Changing side chains on a minibinder against a HIRAN domain-containing protein

The target was a HIRAN domain-containing protein from Gammaproteobacteria.

Target sequence: MAEYCRDCSILYLGPDSAKYAGGLCKPGETTEMLCEGCGGFVRVDHRGEIVRIGMTIRAIVAGTGFEGREQYIRRFAKAGMPVILRREPDNKLDGNAIAVDMLVKRWYALFKEVPVQIGYIKKQRAASMSKRIDSGGNILSARVESMHMERNHPRVSLIIETDW

Starting binder sequence: DGLRMRVEGDELIVRMEEESERAEDILLDLIVLVNGEYPGRYSISVEDGVLRVRPRSEKYRREFERLVPAIRRMLRRYRRAMRAALQ

In silico complex, binder last:
């Protein structure tokens, strides 16, 4: 039988079904559920309403030496720099892929920022994060936490704030 | 100046003939252009001051043929801007 959070119950089954979305935990508790409307795991309260408690995630960027990336990473990346996380569900090598882009300025042509990929979220972290993003979770911010540029390829570590 | 650009077969080759911050910045701008504006379409390698760019498949060949002169125009603008900034 399909399970829906409270909002998805209303959306797919009608407003009278909202009362049937609860009961997965006691009042004052939250639990994870697989919501077939959201398409993944969500955290809900006793009424089936989604609870966004927030999470700080630390992640390492893989592939920083691929396709010349290390050249602009070494030049522009620094602690505190914002990055953009971009979901790639159609990635043939990994359906959980989350690309990491940073914004760089093009020389004099336009003075506008251009997103360039610096790598991917490492596979294990990407697997859990992709499920949350695909079910409606939001990345509130992502930025470079630390870097080690003296390695064979730059090591870039991120600190990510989420609403899940 | 300091950079030589040529095409050999399906490969754009940009060589830094003399090390300079200016030549390194230009190579970096080319890497940013290709990876940022043409993601997934071209293979890039950078080794010993030599940038190599080639289409990942035949379907990007006509785009590549237009990309080469576009890069030449970008380099001319870049050099003019750098010259003006030093005046």
């Amino acid at each position: 039988m399909a399970e829906y959070c409270r909002d998805c119950s209303i959306l797919y089954l009608g407003p009278d079904s909202a009362k049937y979305a609860g009961g997965l935990c006691k009042p004052g508790e939250t639990t994870e559920m697989l919501c077939e409307g959201c398409g993944g795991f969500v955290r809900v309260d006793h009424r089936g309403e989604i609870v966004r408690i927030g999470m700080t995630i630390r992640a390492i960027v893989a592939g920083t030496g691929f396709e010349g990336r290390e050249q602009y990473i070494r030049r522009f990346a620094k602690a505190g720099m914002p990055v953009i996380l971009r979901r790639e569900p159609d990635n043939k090598l990994d359906g959980n892929a989350i690309a990491v882009d940073m914004l760089v300025k093009r020389w004099y042509a336009l003075f506008k920022e251009v997103p360039v990929q610096i790598g991917y979220i490492k596979k294990q972290r990407a697997a859990s994060m992709s499920k949350r993003i695909d079910s409606g979770g939001n990345i509130l911010s992502a930025r470079v936490e630390s870097m080690h540029m003296e390695r064979n390829h730059p090591r870039v570590s991120l600190i990510i704030e989420t609403d899940w | 100046d300091g950079l030589r650009m040529r095409v050999e077969g399906d490969e754009l080759i940009v060589r830094m003939e003399e090390e300079s911050e200016r030549a390194e910045d230009i190579l970096l701008d080319l890497i940013v252009l290709v990876n940022g504006e043409y993601p997934g379409r071209y293979s890039i390698s950078v080794e010993d001051g030599v940038l190599r760019v080639r289409p990942r498949s035949e379907k990007y060949r006509r785009e590549f043929e237009r990309l080469v002169p576009a890069i030449r125009r970008m380099l001319r603008r870049y050099r003019r801007a750098m010259r003006a900034a030093l005046q």

All structures and outcomes here were predicted computationally, and none was tested by experiment.

Mutant 1: D25E with L28I; predicted classification: affinity-enhancing. In the binder's first helix, Glu25 kept Asp25's salt bridge to target Arg75 and added a salt bridge and backbone hydrogen bond to Arg106, plausibly through its longer reach. Binder Ile28 lay against target Tyr72, Arg75 and Phe76, as leucine had, but let go of Gln71. The pair was carried forward as the best design so far.

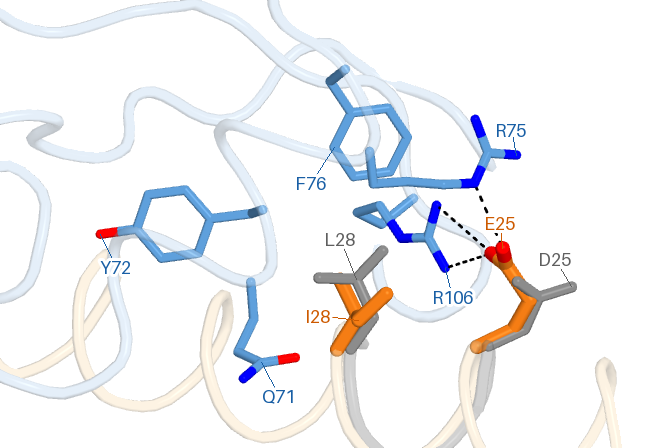
D25E and L28I, with old side chains gray, new ones orange, and target Gln71, Tyr72, Arg75, Phe76 and Arg106 blue. Here and below, any dashes link polar atoms that lie close in one sampled model; only those that persist from model to model count as bonds in the text.

Mutant 2. The short version for E25P with Y42N: much worse predicted binding. Binder Pro25 gave up the salt bridges to target Arg75 and Arg106, and proline can also distort a helix. Position 42, in the binder's third strand, only grazed target Glu67 before and after, making Pro25 the likelier cause. Neither change was kept.

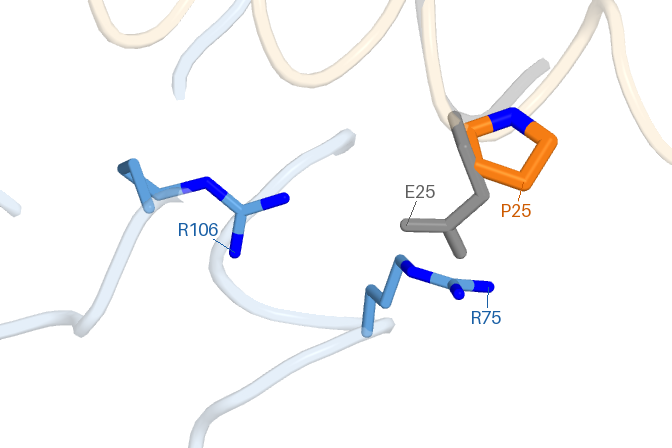
E25P beside target Arg75 and Arg106.

Mutant 3. I31M and V32A, applied to the best design so far, yielded a far looser binder in prediction and were dropped. In the first helix, Ile31 had rested against target Gly68, Gln71 and Tyr72, and Val32 against Tyr72 and Tyr108. The mutant could not be placed reliably, so spoiled hydrophobic packing around Tyr72 was only an inference.

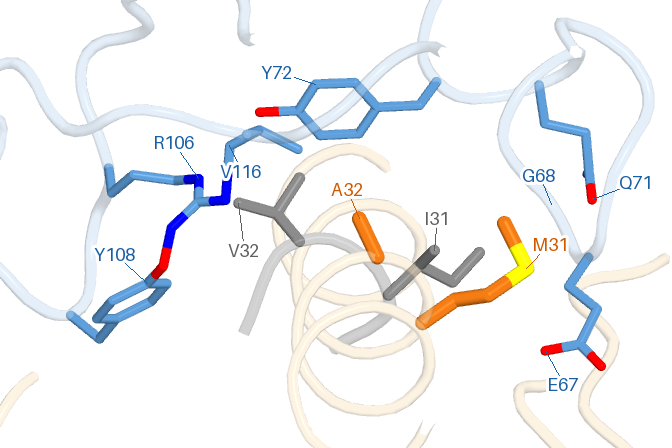
I31M and V32A with target residues including Gly68, Gln71, Tyr72 and Tyr108.

Mutant 4. It seemed that I28W with G36Y left predicted affinity much lower. No dependable binding arrangement emerged, and the pair was discarded. Both changes added bulk to the first helix: tryptophan may have overfilled Ile28's place against target Tyr72, Arg75 and Phe76, while tyrosine may have lacked room where Gly36 had skimmed target Pro115 and Val116.

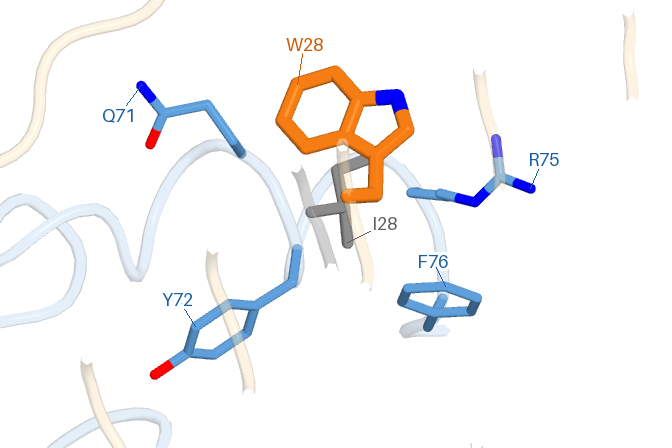
I28W among target Gln71, Tyr72, Arg75 and Phe76.

Mutant 5. Once the binder acquired D29K and I31V, the complex was expected to be far less stable. Its geometry was uncertain, and neither change was retained. Asp29, in the first helix, had touched target Tyr108 and formed a salt bridge with Arg106, which lysine would probably repel. Valine also shortened the binder side chain facing target Tyr72.

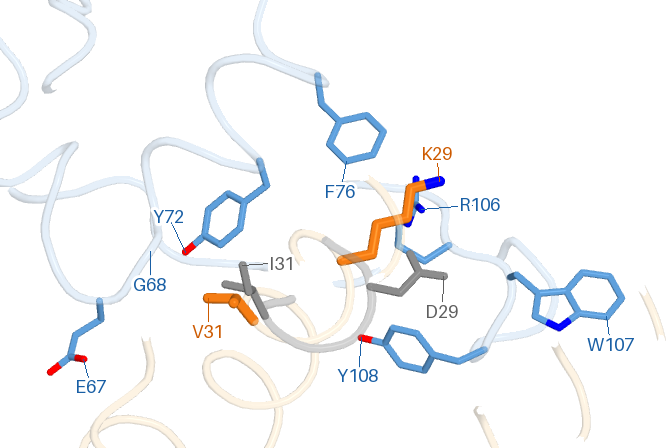
D29K and I31V laid onto the earlier design's pose, near target Tyr72, Arg106 and Tyr108.

Mutant 6: I28L with V46Y; predicted classification: strongly affinity-reducing. The binder found no convincing position, and the pair was set aside. Leu28 had fitted against the target in the starting design, so suspicion fell on the third strand, where a large ring replaced a valine that had just brushed target Gln71.

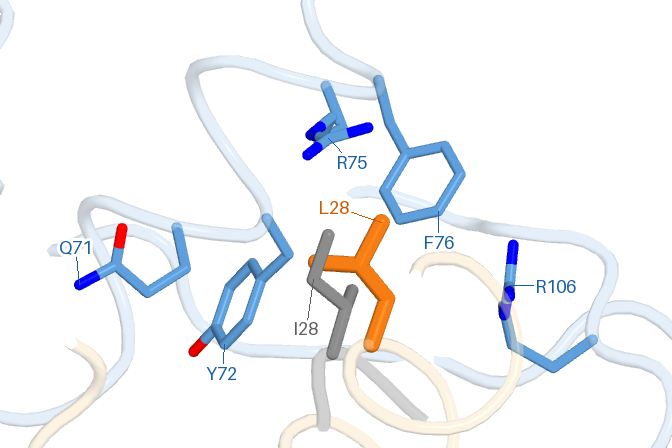
I28L with target Gln71, Tyr72, Arg75, Phe76 and Arg106.

Mutant 7. In short, I44R with R56M gave much worse computed binding and was rejected. Both original residues had held target Glu67: third-strand Ile44 through packing and a backbone hydrogen bond, and loop residue Arg56 through a salt bridge. Methionine removed that charge, and arginine at 44 apparently could not compensate, although the new contacts were too uncertain to read.

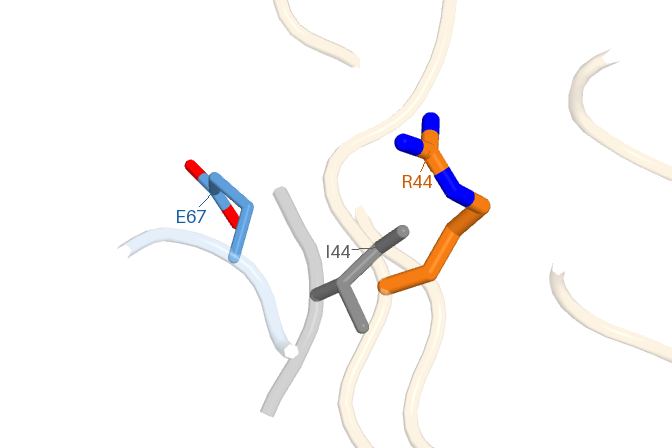
I44R superimposed on the earlier design's pose, beside target Glu67.

Mutant 8. D29V and I31P yielded a far looser modelled binder and went no further. No trustworthy placement was found. Valine could not reproduce binder Asp29's salt bridge with target Arg106, and proline may have bent the first helix where Ile31 had met target Gly68, Gln71 and Tyr72.

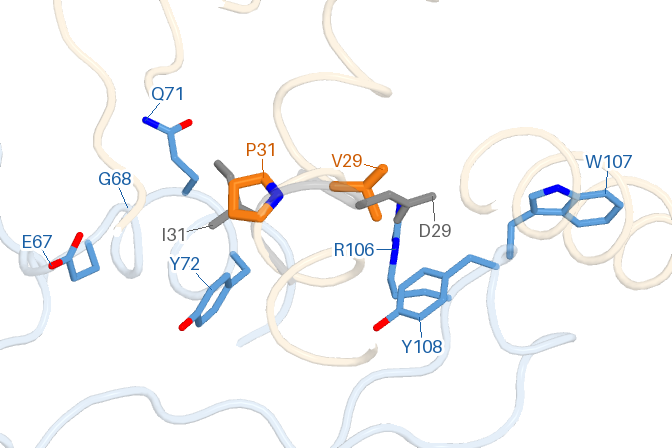
D29V and I31P laid onto the earlier design's pose, near target Gly68, Gln71, Tyr72, Arg106 and Tyr108.

Mutant 9. E24R with M74K appeared to leave predicted affinity higher. First-helix Arg24 lightly touched target Gln71, whereas Glu24 had made no lasting contact, and binder Val46 now settled against Gln71 too. In the second helix, Met74's packing on target Tyr108 gave way to a lysine near the similarly charged target Arg106. That is normally unfavorable, so the contacts explained the gain poorly. This became the best design so far.

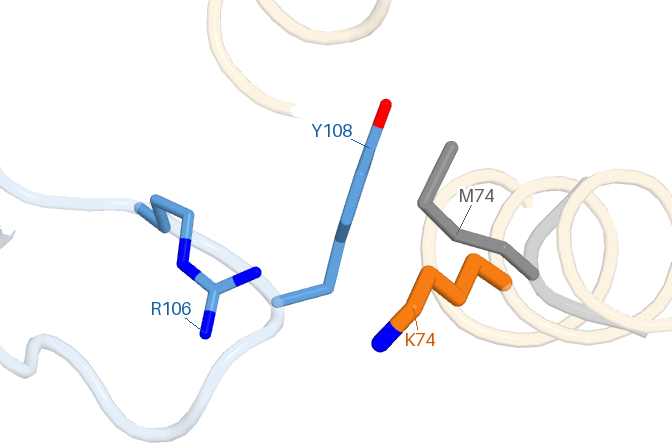
M74K near target Arg106 and Tyr108.

Mutant 10. With G36D and K74S in the binder, the complex was predicted to be less stable. Asp36 made only glancing contact with target Tyr108, Val114 and Pro115, while Ser74 traded lysine's closeness to target Arg106 for a faint touch on Trp107. Binder Asn35 lost its hydrogen bond to target Tyr72, perhaps because replacing the neighboring glycine shifted the helix. Mutant 9 remained the best design so far.

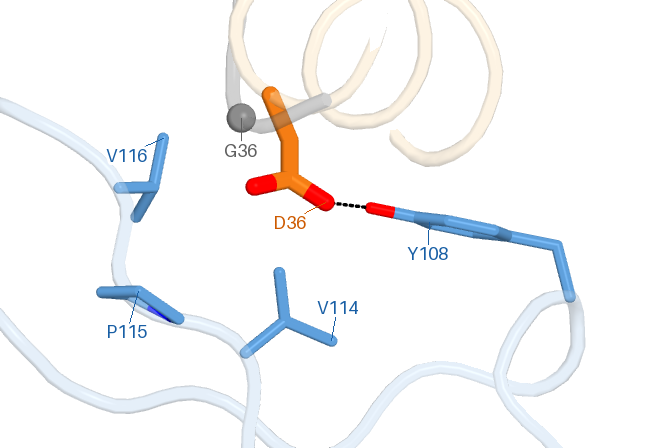
G36D beside target Tyr108, Val114, Pro115 and Val116.

Mutant 11: V46R with R77I; predicted classification: strongly affinity-reducing. Binder Arg46 scarcely met target Gln71, against which valine had packed, and second-helix Ile77 lost arginine's marginal contact with target Tyr108. Together with mutant 6, this suggested that position 46 suited a compact side chain. Both changes were dropped.

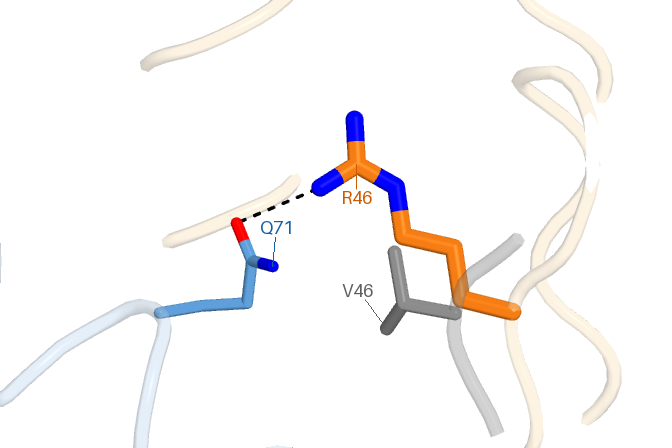
V46R next to target Gln71.

Mutant 12. The short version for E25M with R56L: much worse expected binding. Binder Met25 lay against target Arg75 and Phe76 without glutamate's salt bridge to Arg75, and Leu56 lost arginine's bridge to target Glu67. Binder Glu21 paired with Arg75 instead, apparently too little to offset those losses. Neither change was kept.

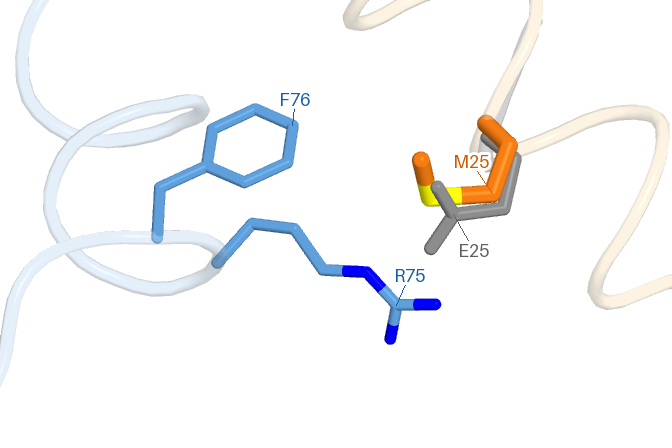
E25M against target Arg75 and Phe76.

Mutant 13. E37K and Y78L, applied to the best design so far, yielded a looser predicted binder and were not adopted. First-helix Glu37 had formed a salt bridge with target Arg106, whereas lysine, possibly repelled, found no stable partner. In the second helix, Leu78 kept tyrosine's contact with target Tyr108 but lost Trp107.

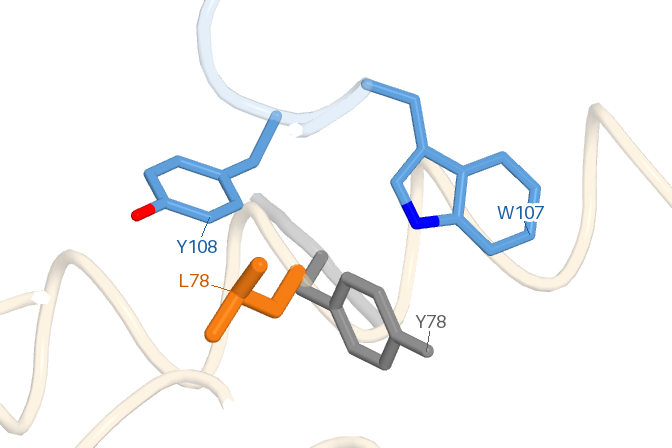
Y78L beside target Trp107 and Tyr108.

Mutant 14. It seemed that E11R with A70K left computed affinity higher. Neither position, in the binder's second strand and second helix respectively, consistently touched the target before or after. Elsewhere, target Arg106 regained its backbone hydrogen bond with binder Glu25 and picked up packing from Asp29 and Val32. The effect was presumably indirect, by a route the contacts did not reveal. This became the best design so far.

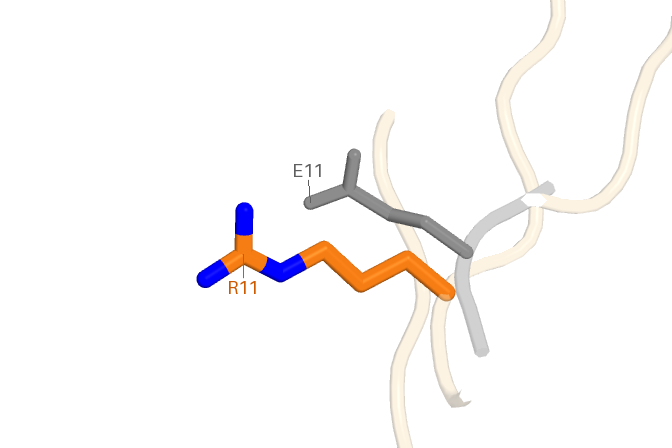
E11R, with no target residue near enough to draw.

Mutant 15. After the binder acquired Y78L and R83I, the modelled complex was about as stable as before, so neither was kept. Leu78 rested on target Trp107 as tyrosine had, and position 83, also in the second helix, stayed out of the interface. This hinted that E37K had caused mutant 13's decline, although the background and accompanying change differed.

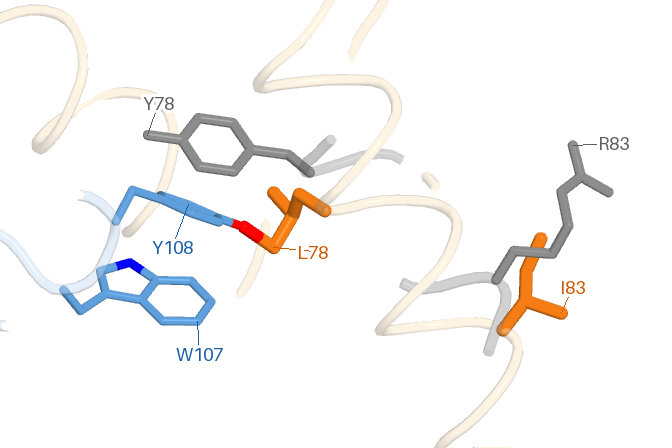
Y78L and R83I, shown with target Trp107 and Tyr108.

The best design overall was mutant 14, carrying E11R, E24R, D25E, L28I, A70K and M74K. It was predicted to bind far better than the starting design, with a confidently modelled interface.

Final binder sequence: DGLRMRVEGDRLIVRMEEESERAREILIDLIVLVNGEYPGRYSISVEDGVLRVRPRSEKYRREFERLVPKIRRKLRRYRRAMRAALQ

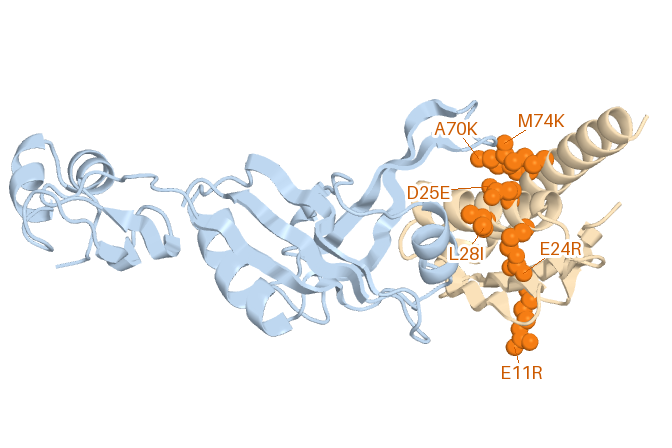
The whole final complex, with the target pale blue, the binder pale orange and side chains differing from the start as orange spheres.

Because changes came in pairs, preferences at single positions remained inferences. The predictions favored a first helix with acidic Glu25 and Asp29 facing the target's Arg75 and Arg106, and medium-sized, branched hydrophobic residues (Ile28, Ile31 and Val32) around target Tyr72, to which Asn35 hydrogen-bonded. They also favored holding target Glu67 with Ile44 and positively charged Arg56, keeping compact Val46 against target Gln71, and retaining Gly36 and acidic Glu37. Binder position 78 accepted tyrosine or leucine against target Trp107, and both pairs that added positive charge at or beyond the interface's edge (24 with 74, 11 with 70) were favored.

The predictions argued against mutants with proline in the first helix, lost or reversed charges at binder positions 25, 29, 37 or 56, reshaped side chains at 31 or 32, or bulky residues at 28, 36 or 46.